The binder covers a mostly helical face of the YozE SAM-like domain-containing protein from Rhodobacterales, along with some adjoining loops. This surface mixes charged, polar and hydrophobic side chains. The binder is an antibody Fv, and its structures and outcomes here are all computed, not measured.

Target sequence: MTWKNTTDDLAAWFTRLQSRFPYLDDSAMPHATRGRARFEAYLAQTHNLSLTEAHEEVDDFLYIESLIREADDSTEAA

Starting design: VH: QVQLQESGAEVMKPGASVKISCKATGYTSKFQVIEWVKQRPGHGLEWIGEILLAGWLKYYNEKFKGKATFTADTSSNTAYMQLSSLTSEDSAVYYCARWHSGEEYWGQGTTLTVSS VL: DIELTQSPATLSVTPGDSVSLSCRASQSDDFPFHWYQQKSHESPRLLIKYASILASGIPSRFSGSGSGTDFTLSINSVETEDFGMYFCQQLGETTITFGGGTKLEIK

Here is the predicted structure of the unmutated complex.
């Protein structure tokens, strides 16, 4: 699963991030998400995490997102 | 109504420093992301850098490291950019800009003239 | 370190003409891409966000398309208030880049 900063489902993408990470500032999302490492630095600062912990949190988030995507693809094939 | 008001025009001598301000008015939420942009006559727009206030993250264009310094006073909704060691190449209009609710707002620009 | 090349540098047209402005990125990536308009003696104004989404208050005669390295701004039936400079912008992870601009002027 790769980091996405395109326009497809951008509002939904921000909503899912903010649901997982409650201290993200809504107005900063377009700029805080301009890349994975940039977001990890922002997440570390806003949630009192180390950079390593922020990296792990983003790995976990993207893993969960990939599982949801696989489930949706399987239902469509059926 | 969000308005970004920049400080007034400055005339400075080479070697001096100047501090340009950018104040948000007509909006109760704090600044979150501020961009700074330079525009010289006959040149396009040149990105100087940005600050993300919630995390105090600062990013500078490599060309402006050592030239520009960003600070902010969140209690007054004011961002600042200091330019040091001024030369004639620093004569330009300087803009601040910020994103809010999917839109971008720009200050009116601060004209800086550096002359001997 | 992305470079944006805009073409043409100047585009001379008569009101009512339809035009396309080009912006080419030096490398393909997934970073946000925006278009700005700047009229004489004014601050820049956001025109198109994320390559194809009209900013608030922008007339529907403006549209944007493209992805990867090639981006296009189109204006259907240019109006007199559309003359001015147009800049593309790409927002990299730690840097932001502007193109050199295209001047849209009356023929």
């Amino acid at each position: 699963m790769t980091w996405k900063n395109t326009t497809d489902d951008l509002a939904a993408w921000f909503t899912r991030l903010q649901s997982r990470f409650p201290y993200l500032d809504d107005s900063a999302m377009p700029h805080a998400t301009r890349g994975r490492a940039r977001f990890e630095a922002y997440l570390a600062q806003t949630h009192n995490l180390s950079l390593t912990e922020a990296h792990e949190e983003v790995d976990d988030f993207l893993y969960i997102e990939s599982l949801i995507r696989e489930a949706d693809d399987s239902t469509e094939a059926a | 109504q969000v308005q970004l008001q920049e400080s007034g025009a400055e005339v400075m001598k080479p070697g001096a420093s100047v501090k340009i301000s950018c104040k948000a008015t007509g909006y109760t939420s704090k600044f979150q992301v501020i961009e700074w942009v330079k525009q010289r006559p006959g040149h396009g727009l040149e990105w100087i850098g940005e600050i993300l206030l919630a995390g105090w993250l600062k990013y500078y264009n490599e060309k402006f490291k050592g030239k520009a310094t960003f600070t902010a006073d969140t209690s007054s909704n004011t961002a600042y950019m200091q330019l040091s060691s001024l030369t004639s190449e620093d004569s330009a209009v300087y803009y601040c800009a910020r994103w809010h609710s999917g839109e971008e707002y720009w200050g009116q620009g601060t004209t800086l003239t550096v002359s001997s | 370190d992305i470079e944006l090349t805009q073409s043409p540098a100047t585009l001379s047209v008569t009101p009512g003409d339809s035009v396309s402005l080009s912006c080419r990125a030096s490398q393909s990536d997934d970073f946000p891409f925006h278009w700005y308009q700047q009229k004489s003696h004014e601050s820049p104004r956001l025109l198109i966000k994320y390559a194809s989404i009209l900013a608030s208050g922008i007339p529907s005669r403006f549209s944007g398309s493209g992805s990867g390295t090639d981006f296009t701004l189109s204006i259907n039936s240019v109006e007199t208030e559309d003359f001015g400079m147009y800049f593309c912008q790409q927002l990299g992870e730690t840097t932001i880049t502007f193109g050199g601009g295209t001047k849209l002027e009356i023929k």

Numbering runs sequentially along each chain. Binder residues carry VH or VL, and unprefixed residues belong to the target. At the outset, VH E35 and VH E50 form salt bridges with R34, and VH E50 also pairs with R38. VH W99 hydrogen-bonds to H31, CDR-H2 rests on A41 and Y42, and CDR-L3 runs along R34 to R38. The starting design is the current lead until a candidate improves on it.

Candidate 1 is VH G55Q, and predicted binding drops. The CDR-H2 glycine only grazes Q45, and the glutamine finds no stable partner. Across the interface, VL F31 leaves R34, while VL Y50 and VL I53 leave T7. The loop may depend on glycine's backbone freedom, though the contacts do not establish this.

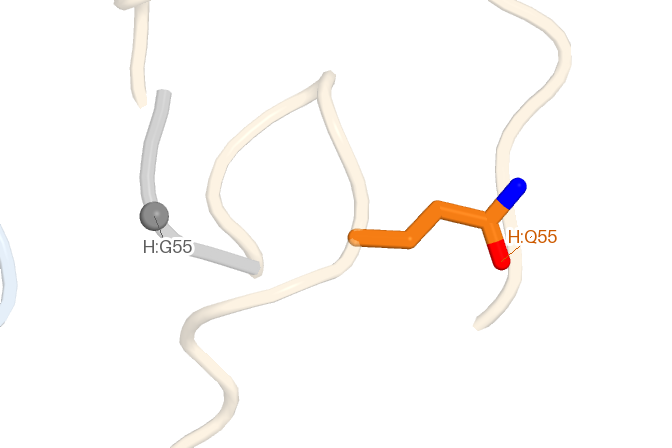
VH G55Q, with the old binder laid onto the new pose, has no target residue near enough to draw; close-ups show old side chains in gray, new ones in orange and target residues in blue. Only one of the repeated predictions is pictured each time, with dashes for its possible hydrogen bonds; the text follows the consensus of the predictions, so the two can differ.

Candidate 2 is VH Q32K + VH L52D + VL F31S + VL Y50Q. Its affinity is predicted to be lower than the current lead's, and the pose shifts. VH K32 settles against S27, but the other substitutions give up packing on Y42 (VH 52), R34 (VL 31), and T7 and L10 (VL 50). Trading three hydrophobic side chains for polar ones plausibly costs more than the lysine adds.

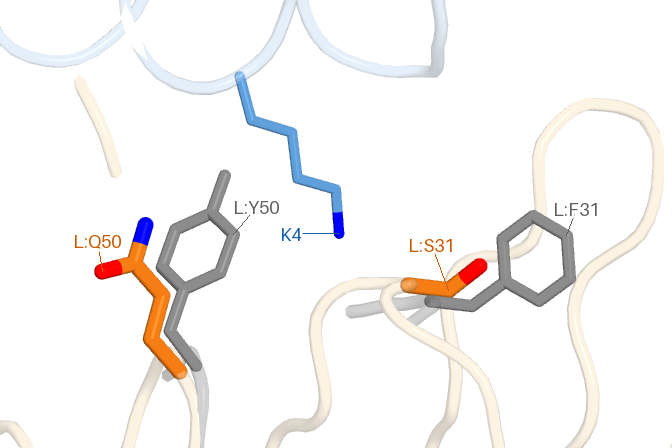
VL Y50Q and VL F31S are shown with K4, the old binder laid onto the new pose.

With VH W99L, candidate 3, the complex is expected to form less readily. The CDR-H3 tryptophan both packs against H31 and hydrogen-bonds to it, whereas leucine merely brushes P30. VH E35 loses its own hydrogen bond to H31 too. Leucine has neither a broad ring nor a donor group, which likely explains the loss.

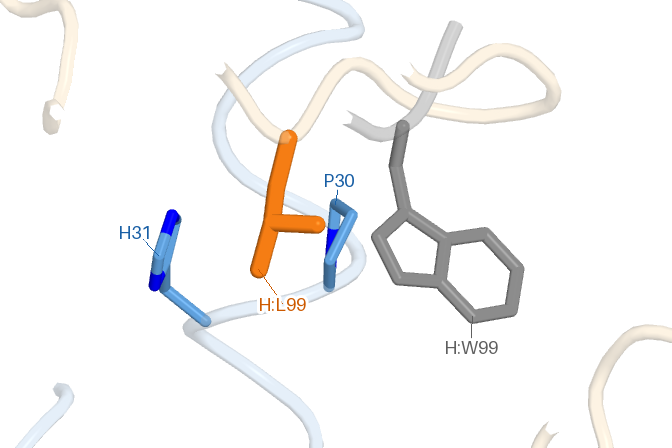
VH W99L is shown with P30 and H31.

Candidate 4, VH Q32Y + VH G55S, hinders binding in the model. The CDR-H1 tyrosine stays as marginal to S27 as the glutamine was, while the serine packs on Q45. New contacts appear at D26 and T33, but VH V33 leaves A28, VH L57 leaves Y42, and the VH E35 bond to H31 breaks. Neither substitution can be blamed alone.

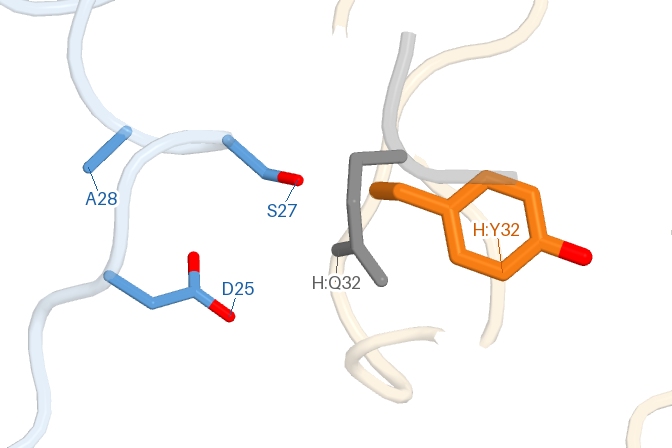
VH Q32Y is shown with D25, S27 and A28.

For candidate 5, VH Y59E + VL E93W, computed binding falls sharply. VH E59 replaces packing on R38 with a salt bridge. VL W93 lies against R34 and G35 but loses the glutamate's hydrogen bonds with A37 and R38, and the pose moves. Glutamate can accept bonds from the backbone at the start of this helix, where a bulky indole may fit poorly. The added charge pair does not rescue the combination.

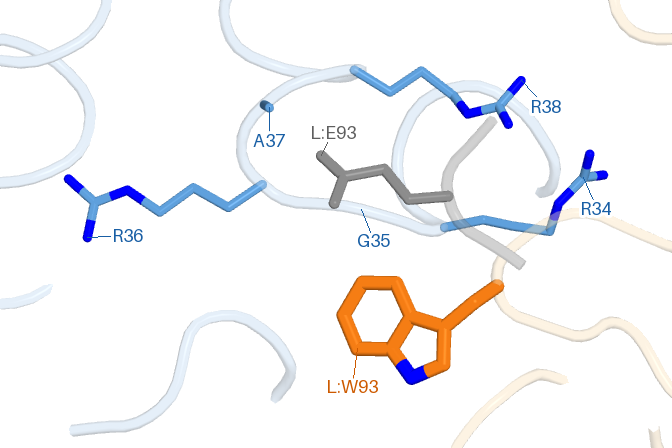
VL E93W is shown with R34, G35, R36, A37 and R38.

Candidate 6 is VH G102W, and its predicted affinity is higher. The CDR-H3 glycine has no lasting contact, while tryptophan packs against L10, F14, M29 and T33. Covering this largely hydrophobic patch probably drives the gain. VH F31 and VH W56 also gain hydrogen bonds to Y42 and Q45, although the VH E35 bond to H31 is lost. This becomes the current lead.

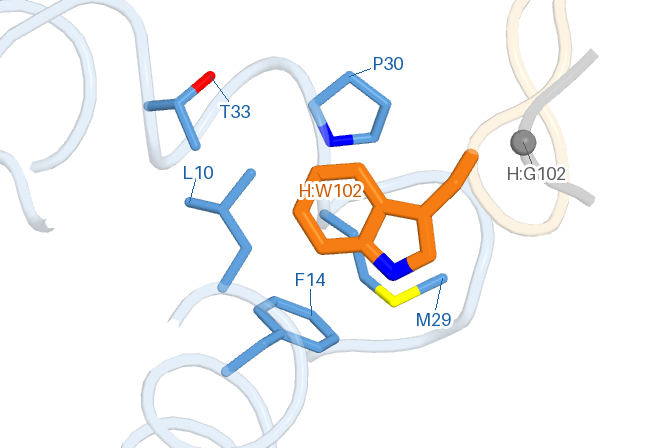
VH G102W is shown with L10, F14, M29, P30 and T33.

With VH Y27L + VH Q32H, candidate 7, the modelled complex forms less readily. In the current lead, VH Y27 hydrogen-bonds to D25. Leucine cannot do this and makes no stable contact, while the histidine only skims D25 and S27. The backbone bond between VH S101 and D26 also goes, suggesting a looser hold on this acidic stretch.

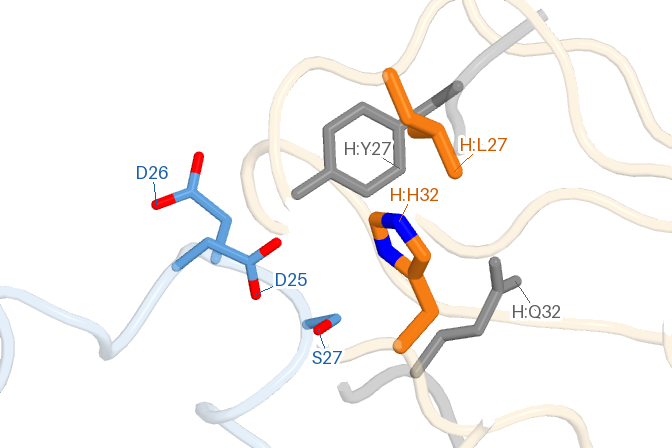
VH Y27L and VH Q32H are shown with D25, D26 and S27.

Candidate 8, VH W102F + VL F31G, is predicted to hinder binding. Of the patch that tryptophan covers, phenylalanine retains only F14. In CDR-L1, glycine gives up the packing on R34. VH E35 regains H31, but that apparently does not offset the lost surface at the two substituted positions.

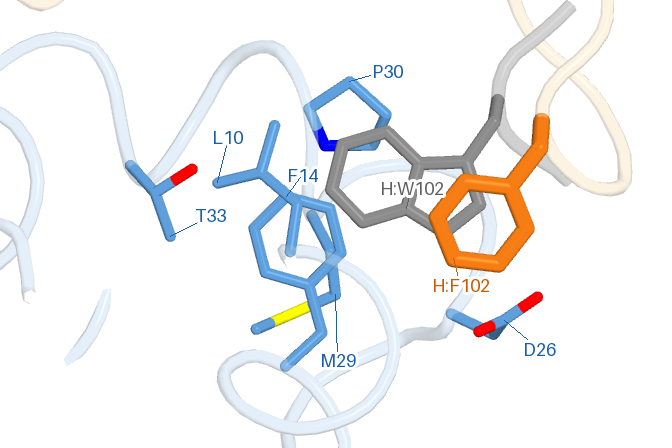
VH W102F is shown with L10, F14, D26, M29, P30 and T33.

Given VH L57P + VL E93S, candidate 9, predicted binding stays about level, and the current lead is kept. Proline holds A41 and exchanges Y42 for Q45. Serine loses the glutamate's bonds to the backbone of R36 to R38, but its own backbone bonds to R38. Glutamate therefore seems dispensable in this pairing, and the trouble in candidate 5 may lie in tryptophan's bulk or in VH Y59E.

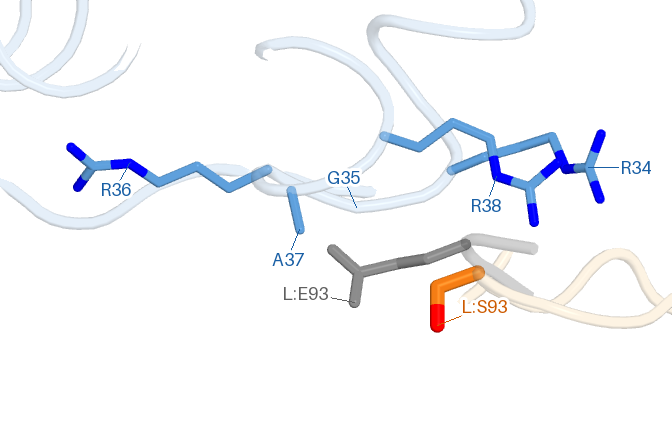
VL E93S is shown with R34, G35, R36, A37 and R38.

Candidate 10 is VL I96A, whose computed affinity is about the same as the current lead's. The shorter CDR-L3 side chain hardly reaches R34, and VH E35 loses its salt bridge there. Meanwhile VH W99 and VL Y50 pick up M29, and VH W102 picks up A11. These changes may balance, and the substitution is not carried forward.

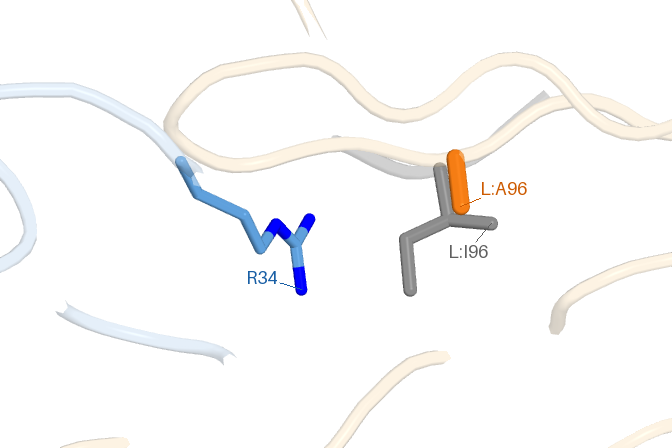
VL I96A is shown with R34.

With VH G55A + VL Y50K + VL S52I + VL L91V, candidate 11, the complex is expected to form far less readily. VL Y50 packs on L10 and T33 and hydrogen-bonds to T33, whereas lysine makes only glancing contacts. VH A55 still grazes Q45, VL I52 stays off the target, and VL V91 keeps R34. Bonds to D25 and D26 also disappear. Losing the tyrosine is the clearest local damage, but it is not tested alone.

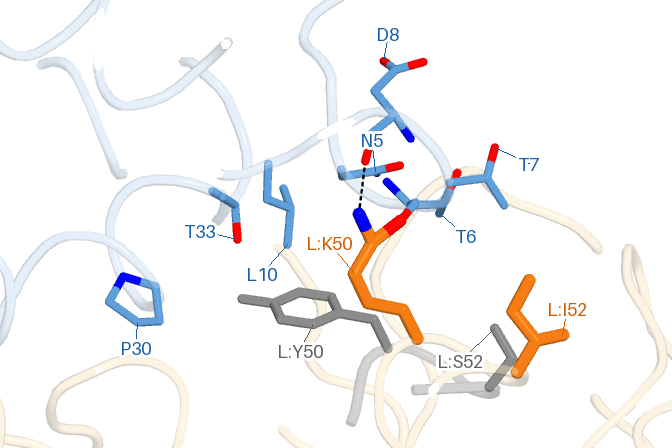
VL Y50K and VL S52I are shown with N5, T6, T7, D8, L10, P30 and T33.

Candidate 12, VH F31K + VH E35P + VH W102M + VL Y50L, hinders predicted binding. The lysine adds Y23 and D25 while keeping the backbone bond to Y42. Proline packs on H31 but cannot pair with R34. Methionine reaches only A11 and F14, and leucine keeps L10 but loses T33. Reduced aromatic coverage around L10 and T33 is one plausible cost.

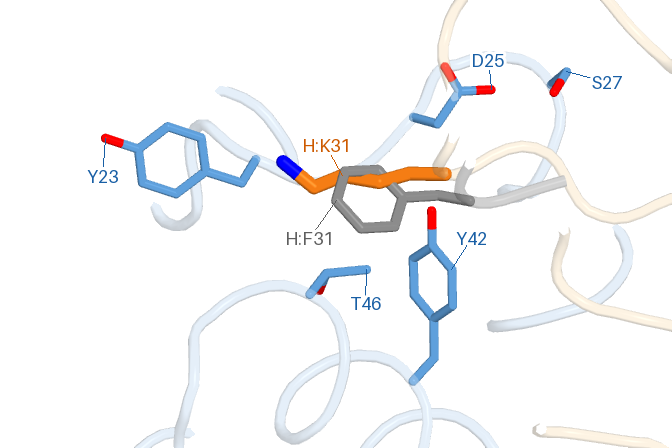
VH F31K is shown with Y23, D25, S27, Y42 and T46.

For candidate 13, VH H100Y + VH S101N, modelled binding rises. These CDR-H3 positions keep their roles, with VH 100 packing on D26 and VH 101 bonding to it backbone to backbone. The additions lie elsewhere, as VH F31 reaches Y23 and VH W102 reaches A11. The pair may seat the loop better, though the direct contacts do not explain the gain. Both substitutions enter the current lead.

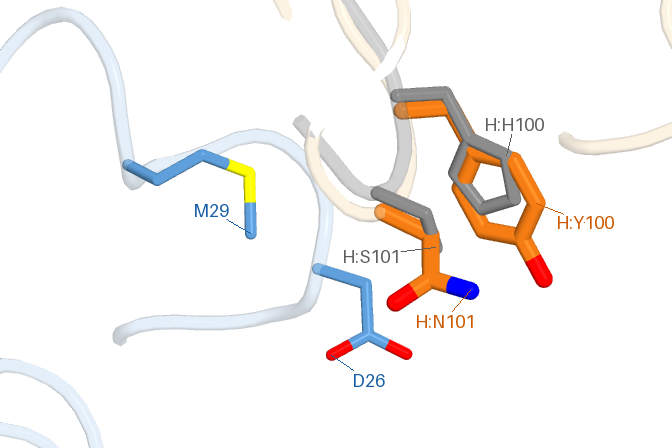
VH S101N and VH H100Y are shown with D26 and M29.

Candidate 14 is VH S29N, and its predicted affinity is lower. Asparagine preserves the CDR-H1 serine's hydrogen bond to D25 and adds packing there. VL D30 and VL Y50 also gain K4 and M29. The contacts offer no explanation for the decline.

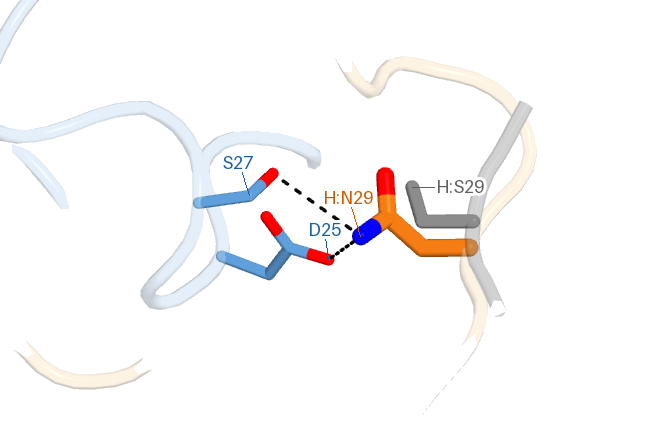
VH S29N is shown with D25 and S27.

With VH S29N + VH A54D + VH W56G + VL P32R, candidate 15, the complex is computed to form more readily. VH N29 again bonds to and packs on D25. VH D54 takes over the hydrogen bond and packing at Q45 that VH 56 surrenders. VL R32 keeps the proline's contact with R34 and bonds to the T33 backbone, whose carbonyl suits an arginine donor. VH Y27 adds packing on D25 and S27, while the VH E35 salt bridge and the VH Y100 contact with D26 lapse. Since VH S29N alone is unfavorable, the gain presumably depends on one or more of its companions. All four enter the current lead.

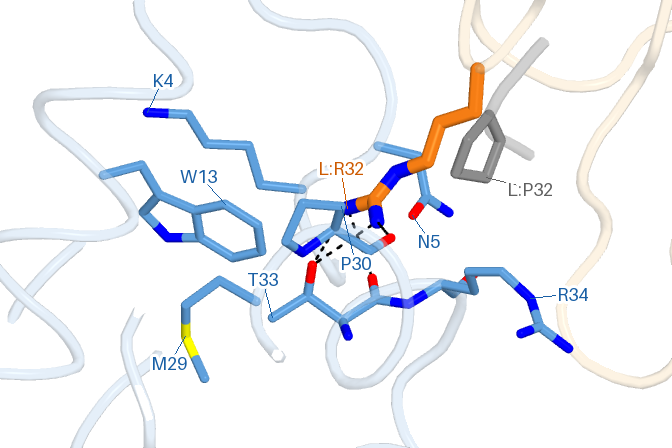
VL P32R is shown with K4, N5, W13, M29, P30, T33 and R34.

Candidate 16, VH Q32A, is predicted to hinder binding. Glutamine and alanine both sit at the fringe of D25 and S27. However, VH Y27 loses its hold on both residues, despite gains by VH V33 at S27 and Y42. The glutamine may act indirectly by supporting the shape of CDR-H1.

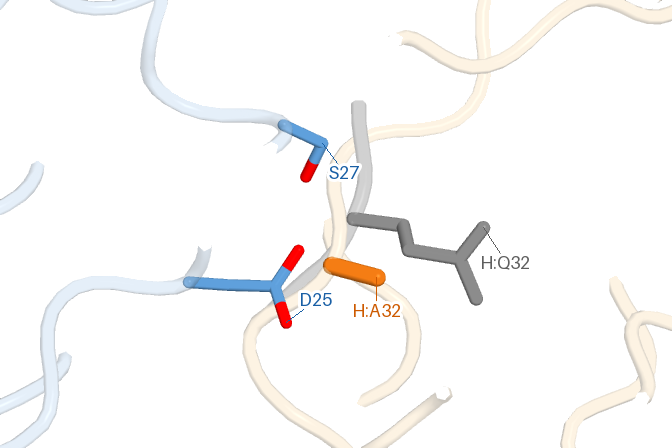
VH Q32A is shown with D25 and S27.

Given VH Y27H + VH F31Y + VH E35L + VL F31Y, candidate 17, predicted binding drops. VH H27 loses D25 and S27. VH Y31 keeps T46 and the backbone bond to Y42, but no longer packs on Y42. VH L35 touches H31 without the glutamate's hydrogen bond, and VL Y31 leaves T6. Each position gives up something, so the cost cannot be assigned to one.

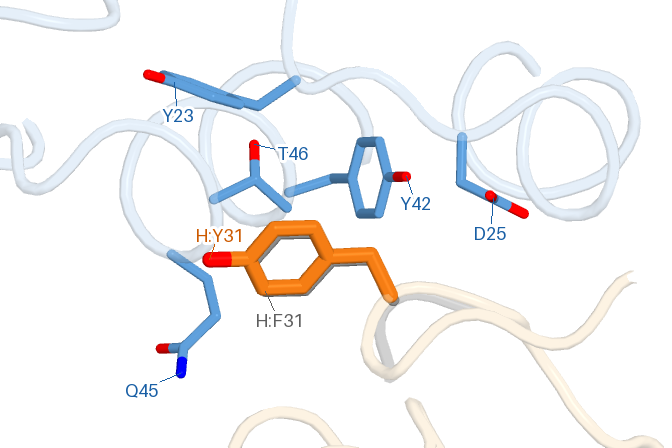
VH F31Y is shown with Y23, D25, Y42, Q45 and T46.

The best design is candidate 15, which carries VH S29N + VH A54D + VH W56G + VH H100Y + VH S101N + VH G102W + VL P32R. Its predicted binding is far stronger than the starting design's, and its interface is modelled with confidence.

Final design: VH: QVQLQESGAEVMKPGASVKISCKATGYTNKFQVIEWVKQRPGHGLEWIGEILLDGGLKYYNEKFKGKATFTADTSSNTAYMQLSSLTSEDSAVYYCARWYNWEEYWGQGTTLTVSS VL: DIELTQSPATLSVTPGDSVSLSCRASQSDDFRFHWYQQKSHESPRLLIKYASILASGIPSRFSGSGSGTDFTLSINSVETEDFGMYFCQQLGETTITFGGGTKLEIK

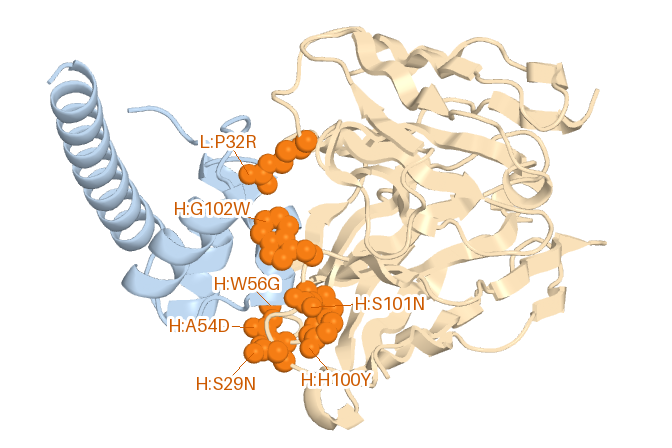
The whole final complex is shown with the target in pale blue, the binder in pale orange and side chains that differ from the start as orange spheres.

The predictions favor large aromatic side chains at the hydrophobic patch and at H31. The clearest evidence comes from single substitutions, which support VH W102 against L10, A11 and F14, and VH W99 with its hydrogen bond to H31. Combined substitutions also point to keeping VL Y50 on L10 and VH Y27 on D25.

Around R34 and R38, the favored design places the acidic VH E50, packing from VH Y59 and VL L91, and backbone hydrogen bonds from CDR-L3. VL I96 tolerates a smaller side chain, as does VL E93 alongside VH L57P. Hydrophobic VH F31, VH L52 and VH L57 cover Y42. VH D54 at Q45 and VL R32 at the T33 backbone supply polar partners, though they are supported only as part of a group, as are VH Y100 and VH N101.

The predictions argue against shrinking the aromatic anchors, combining VL E93W with VH Y59E, and replacing VH G55 or VH Q32, even though those two hardly contact the target. An added salt bridge or extra packing is not enough by itself to improve predicted binding.